Scientist: A strand tyrosine marks this site on our target, a nuclear transport factor 2 family protein from Gammaproteobacteria.

The target reads: MNDSKKLEHFLHVQVEHWNKGDKEGFLGCYRDIAENGLDIEYVGYPKADPWVTLNAMWDQEREKIRIDILAAIVSGNEAACHHRNNRTTGEPATHTIELYKFENGHLSARYFIGR

The starting nanobody reads: QVQLVESGGGLVQAGGSLKVSCAASGRSISLYNLAWFRQAPGKEREFVSGITRSGITYYADSVKGRFTISRDNTKNTVSLQMDSLKPEDTAVYYCAAKDEDSSTGFWIIPIDYWGQGTQVTVSS

Predicted structure:
Amino acid sequence: MNDSKKLEHFLHVQVEHWNKGDKEGFLGCYRDIAENGLDIEYVGYPKADPWVTLNAMWDQEREKIRIDILAAIVSGNEAACHHRNNRTTGEPATHTIELYKFENGHLSARYFIGR
Amino acid sequence: QVQLVESGGGLVQAGGSLKVSCAASGRSISLYNLAWFRQAPGKEREFVSGITRSGITYYADSVKGRFTISRDNTKNTVSLQMDSLKPEDTAVYYCAAKDEDSSTGFWIIPIDYWGQGTQVTVSS
């Protein structure tokens, strides 16, 4: 499976595991694609360890958020995604734009957070 | 709404221990996820440790096993016990709070409130 197909598969599978409530599946898809490294950046915010970030995201937000993928566009080894994060509490949904780059087993993700 | 003031920084020898504390005012810290960040000279601010409202703790790999975060809702404080200090731990340490009234998606680390920082210097 080439890098473009691996990236496209990852983009959908991570959200599938999130919505199912499958933490091991969610973390596992990151482990599987990011064999040679993982970087996660919240654009405009200080850095954190990516695995701390993923675990904290799950532990604190999974119960509150269901994700709709509104767009996912893959071009070569890069992708742009638009997620709508629906809140289970009835509050207005929030939106993120996520930019991914995948090369030689290294995954980099940059997240832009909507209000 | 919440104001954060750090204290307890200072100079310590490598291998030593130091505790930094953050006093909150204006609102109870029970409303917030809390964290410590640090910024070394010439580097970007980085996550050190966090503790959620429910008490779940997180640590950067570089400090895991050496640092312990704790919160005391009665005293309205969050603390970071730093043991086995190394020269690379030298930085300004910032207290941070995240309001959980609303979330902006996946992330729980985007910070709403910052303290002014306290200097920790570890000499070799």

Colleague: That tyrosine is Tyr42, with both chains numbered sequentially, not by an antibody scheme. Every structure and binding effect here is computed, not measured. Changed residues are always the nanobody's, and their contact partners the target's. Each step modifies the incumbent, the best design so far.

Scientist: The start has no reliable pose to show contacts. Which way do S103V, F106I and I108Y, in the CDR3 loop, push binding?

Colleague: Downward, by prediction, so the start stays. The pose remains uncertain and offers no explanation.

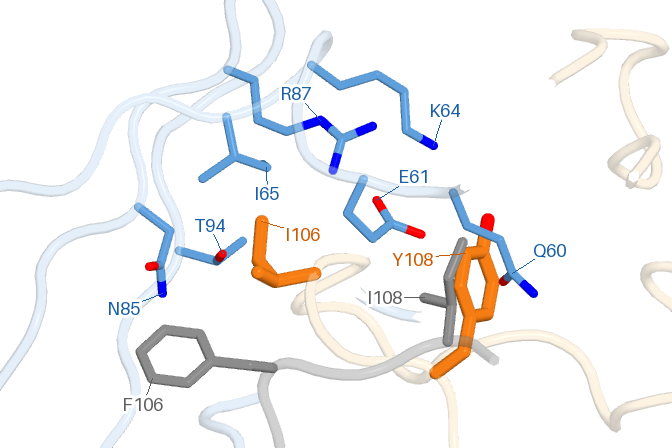
F106I and I108Y, with old side chains (gray) overlaid on the new pose (orange), near target Glu61, Lys64 and Arg87 (blue). Each close-up shows one of several predicted models, with close polar atoms joined by dashes; only those that persist from model to model count as bonds in the text.

Scientist: From that same start, what is the impact of I56K in CDR2 with D101S and I108L in CDR3?

Colleague: Predicted binding strength increases, making this the incumbent. Lys56 forms a salt bridge with helical Asp59, which may help settle the pose despite the target's like-charged Lys23 nearby. Ser101 and Leu108 make no lasting contact.

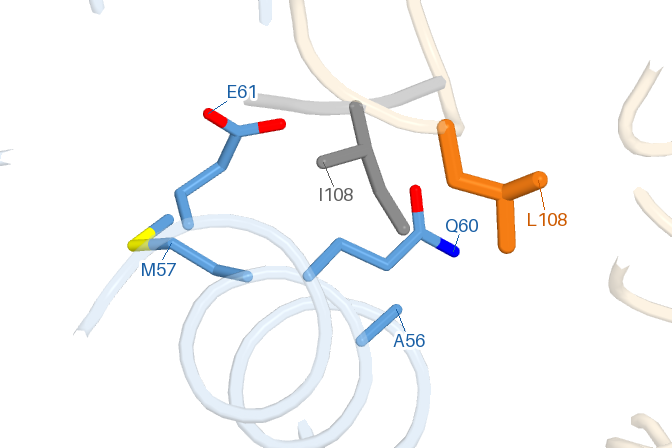
I108L near target Ala56, Met57 and Gln60.

Scientist: Are Y58A, F106N and I109N neutral? Tyr58 lies against Val52, Asn55 and Ala56 and hydrogen-bonds to Asp59; Phe106 meets Ile113, and Ile109 meets Tyr42.

Colleague: No, they're predicted to be very detrimental. No dependable pose remains, probably because so much nonpolar packing disappears.

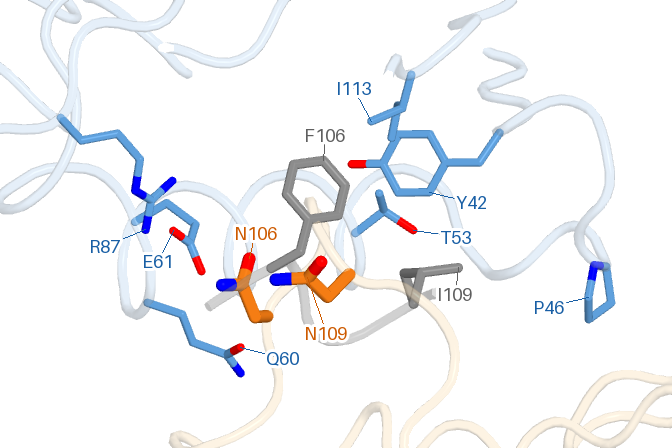
F106N and I109N near target Tyr42, Pro46 and Ile113.

Scientist: Would Y58T, Y59R and I109A hurt? Tyr58 and Ile109 have those same partners, and Tyr59 grazes Val52.

Colleague: Yes, they're predicted to hurt, and the pose becomes uncertain. Threonine and alanine may be too small to preserve the packing.

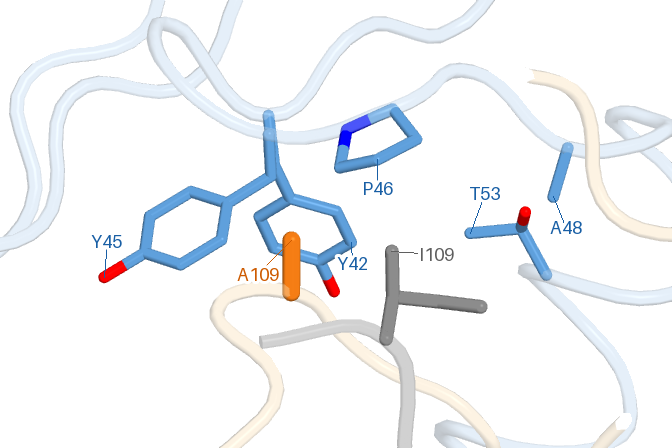
I109A, overlaid on the earlier pose, near target Tyr42 and Tyr45.

Scientist: With S102R, F106A and P110A, is the binder less sticky? Ser102 has no steady partner, Phe106 touches Ile113, and Pro110 touches Tyr45.

Colleague: No, it's modelled as stickier, and all three carry forward. Ala106 rests on Tyr42, Ala110 keeps Tyr45, and Arg102 stays free. A smaller residue 106 may let CDR3 sit closer, though its effect isn't isolated.

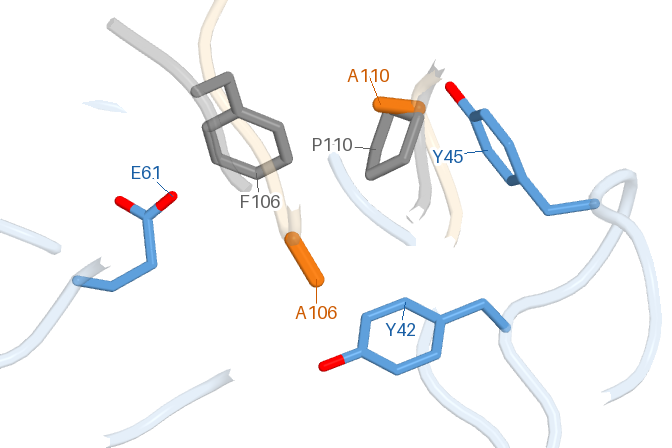
F106A and P110A near target Tyr42 and Tyr45, with the old binder overlaid on the new pose.

Scientist: Would Y58T, L108R and A110V make a stronger or weaker binder? Tyr58 holds Val52, Ala56 and Asp59; Leu108 now touches Ala56, and Ala110 touches Tyr45.

Colleague: Much weaker, in the prediction, with no settled pose. Losing the ring and putting a charge against a nonpolar patch are plausible causes.

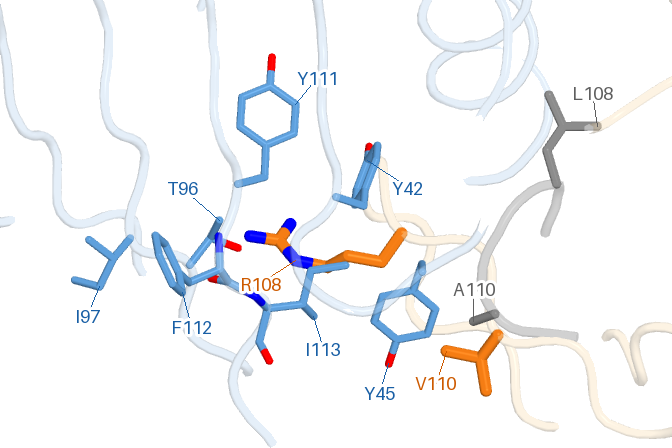
L108R and A110V, overlaid on the earlier pose, near target Tyr42, Tyr45 and Ile113.

Scientist: Where do K56R, T104V and L108I push binding? Lys56 pairs with Asp59, Thr104 brushes Thr94, and Leu108 meets Ala56.

Colleague: Predicted binding stays about level, so the incumbent stands. Arg56 keeps the salt bridge but approaches Lys23, Val104 contacts Ile65 and Thr94, and Ile108 contacts Val52 and Ala56. Extra contacts apparently needn't bring a gain.

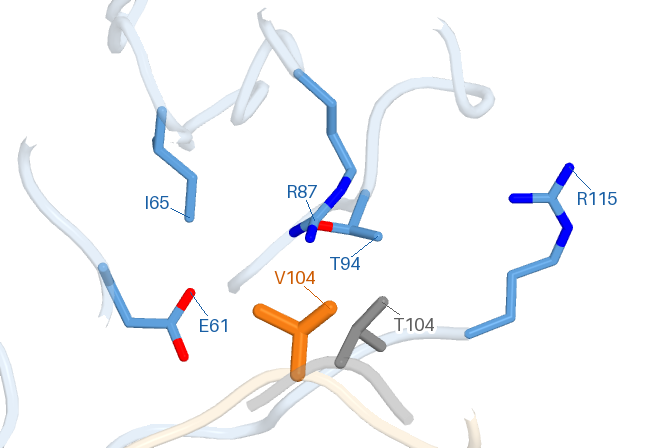
T104V near target Ile65 and Thr94.

Scientist: Identify the impact of K56N, Y58K and G105V. Lys56 and Tyr58 both engage Asp59, while Gly105 skims Glu61.

Colleague: Computed binding strength falls sharply, leaving no clear pose. Removing both the salt bridge and the ring probably loosens CDR2 from the helix.

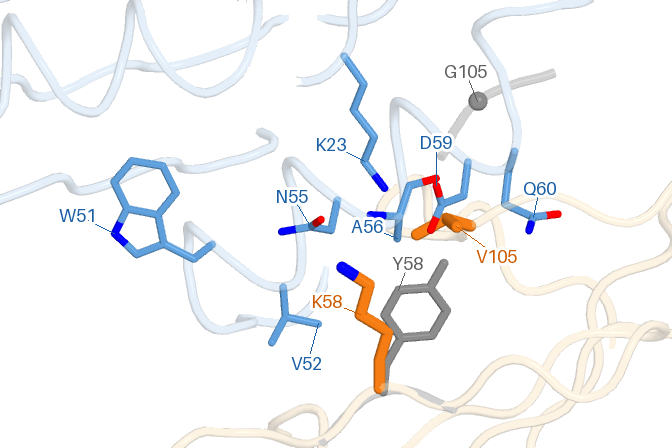
Y58K and G105V, overlaid on the earlier pose, with target Val52, Ala56 and Asp59.

Scientist: Is I109V alone neutral? Ile109 sits against Tyr42, Tyr45 and Ala48.

Colleague: No, it's predicted to be beneficial, and it's kept. Val109 retains both tyrosines and trades Ala48 for Pro46. Ser103 gains a hydrogen bond to Glu61, and Leu108 reaches Thr53. Trimming a carbon seems to seat the loop better.

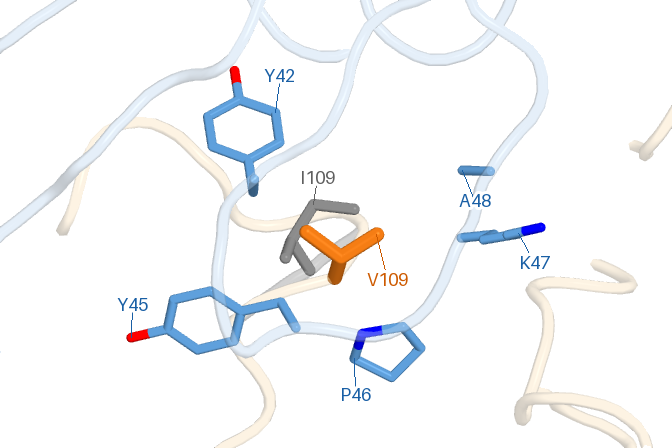
I109V near target Tyr42, Tyr45 and Pro46.

Scientist: Would E100N, S103L and A106V hurt? Glu100 has a salt bridge with Lys64, Ser103 bonds to Glu61, and Ala106 touches Tyr42.

Colleague: Yes, they're expected to hurt badly. The pose is unresolved, perhaps through lost polar links or crowding at Tyr42.

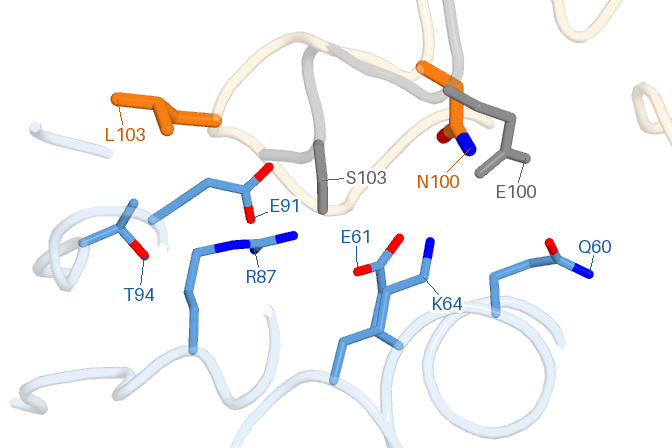
S103L and E100N near target Glu61 and Lys64.

Scientist: Do E100Q, G105S and A110P make it less sticky? Glu100 pairs with Lys64, Gly105 grazes Tyr42, Met57 and Glu61, and Ala110 meets Tyr45.

Colleague: Yes, far less sticky, as modelled. Gln100 only brushes Gln60, Glu61 and Lys64, Ser105 skims Glu61 and Ile113, and Pro110 keeps Tyr45. Tyr58 shifts its packing from Asp59 to Asn55, Leu108 loses Val52, and framework Asp61 loses its hydrogen bond to Asp49. The missing salt bridge is a likely contributor.

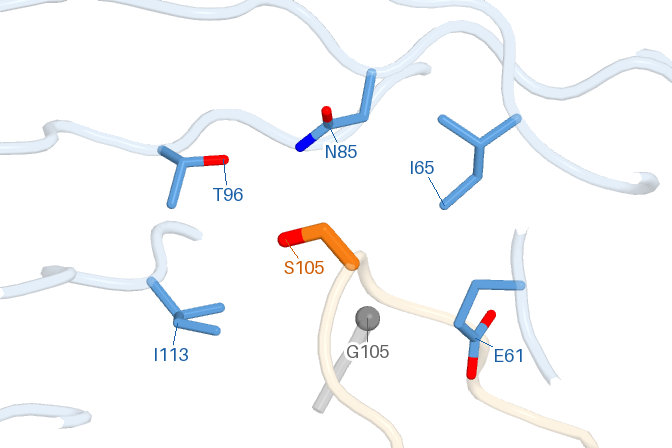
G105S near target Glu61 and Ile113.

Scientist: Stronger or weaker with S103G, G105D and A110I? Ser103 bonds to Glu61, Gly105 has those light contacts, and Ala110 rests on Tyr45.

Colleague: The prediction is much weaker. Gly103 loses touch, Asp105 meets Ile113, and Ile110 meets Tyr42 and Tyr45. Binder Trp107 and Leu108 lose helix contacts, and Glu100 nears the like-charged Glu61. The combination may displace the loop.

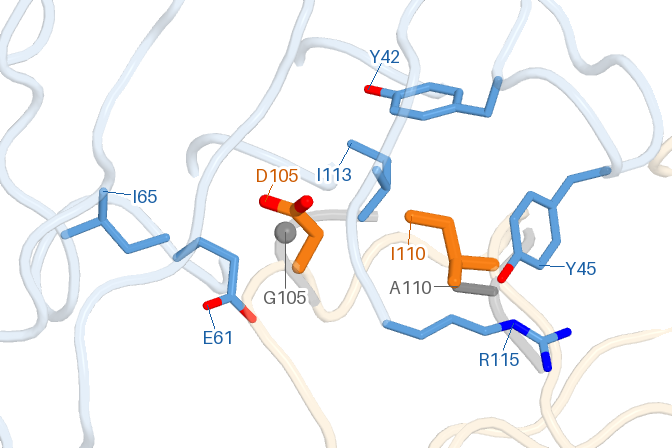
G105D and A110I near target Tyr42, Tyr45 and Ile113.

Scientist: Which way do E100Q, R102Q and L108Q push binding? Glu100 pairs with Lys64, Arg102 lies near the like-charged Arg115, and Leu108 covers Val52, Thr53 and Ala56.

Colleague: Steeply downward, by prediction, without a trustworthy pose. Losing the salt bridge and nonpolar packing probably outweighs any relief from repulsion.

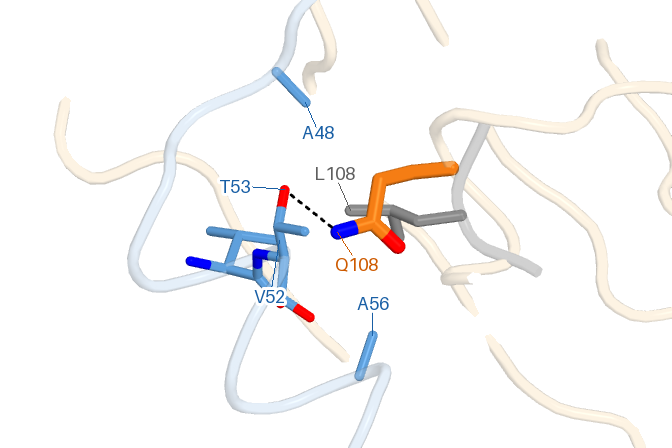
L108Q near target Val52, Thr53 and Ala56.

Scientist: What is the impact of L34M in CDR1? Leu34 has no steady target contact.

Colleague: Predicted binding is essentially unaffected, presumably because methionine makes none either. The incumbent keeps leucine.

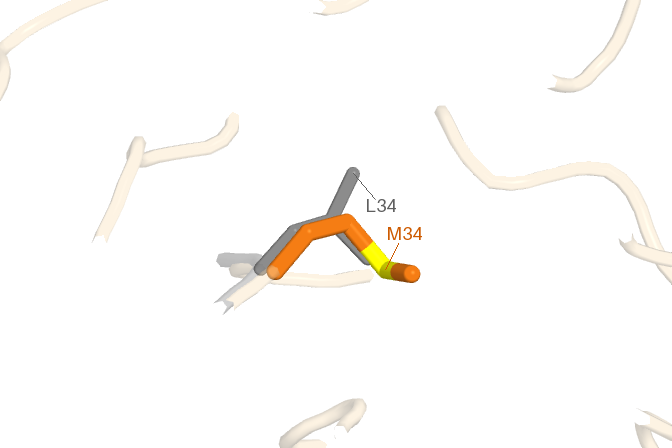
L34M, with no target residue close enough to draw.

Scientist: Are S103E, V109L and D112S neutral? Ser103 bonds to Glu61, Val109 contacts Tyr42, Tyr45 and Pro46, and Asp112 has no steady partner.

Colleague: No, they're computed to be strongly detrimental, with no convincing pose. Glu103 may repel Glu61, and leucine may fit poorly in valine's space.

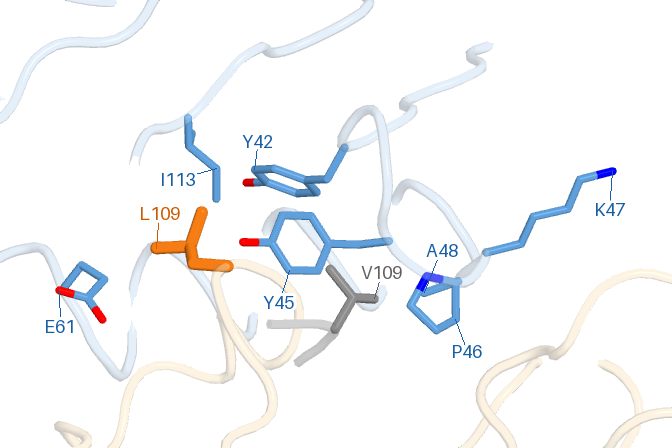
V109L, overlaid on the earlier pose, near target Tyr42, Tyr45 and Pro46.

Scientist: Would K98R, T104S and G105D hurt? Lys98 has no steady partner, Thr104 brushes Ile113, and Gly105 grazes Tyr42, Met57 and Glu61.

Colleague: No, they're predicted to help greatly, and all are kept. Asp105 forms a salt bridge with Arg87, hydrogen bonds with Asn85 and Thr94, and a backbone hydrogen bond with Tyr42, while lying against Thr96 and Ile113. Ser104 makes a backbone hydrogen bond with Glu61; Arg98 stays free. Elsewhere, Glu46 meets Lys47, Tyr58 bonds to Gln60, and Trp107 reaches Glu61.

The aspartate's polar network probably explains much of this, but nothing isolates it. G105D also accompanies a large predicted loss alongside S103G and A110I, so its value seems to depend on its neighbours.

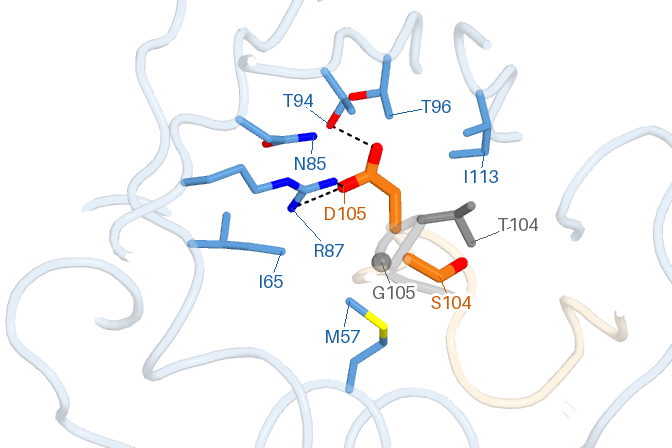
G105D and T104S near target Asn85, Arg87 and Thr94.

Scientist: Which design is best overall?

Colleague: This incumbent, with a confidently modelled interface and far better predicted binding than the start. It carries I56K, K98R, D101S, S102R, T104S, G105D, F106A, I108L, I109V and P110A.

It reads: QVQLVESGGGLVQAGGSLKVSCAASGRSISLYNLAWFRQAPGKEREFVSGITRSGKTYYADSVKGRFTISRDNTKNTVSLQMDSLKPEDTAVYYCAARDESRSSDAWLVAIDYWGQGTQVTVSS

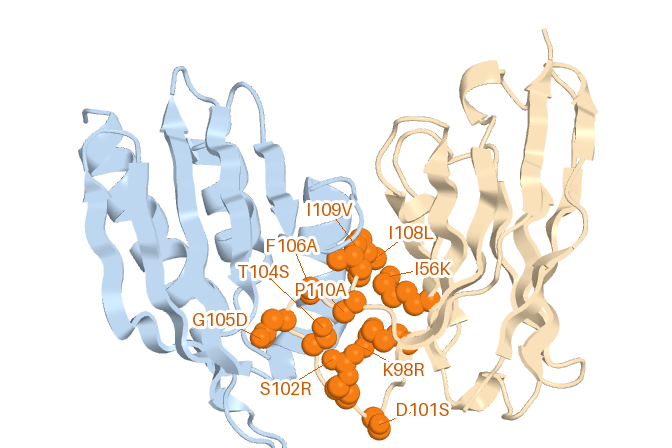
The final complex, with the target pale blue, the binder pale orange and side chains differing from the start as orange spheres.

Scientist: So what does this target want?

Colleague: Along its helix, the predictions favor an aromatic Tyr58 and nonpolar Leu108 over Val52 and Ala56, with binder Trp107 alongside. They also favor a positive residue 56 near Asp59 and a negative Glu100 opposite Lys64.

On the strands, they favor Asp105 reaching Arg87, Asn85 and Thr94, with serines at binder positions 103 and 104. Around Tyr42 and Tyr45, they favor compact side chains: Ala106, Val109 and Ala110. The nanobody's framework holds the target's loop, with Phe37 and Trp114 against Pro46, and Arg45 and Phe47 bonding backbone to backbone with Lys47.

Most changes come grouped, so individual preferences are inferences. Still, the predictions argue against removing the ring at binder position 58, neutralizing 100, making 108 polar, or adding bulk at 106, 109 and 110.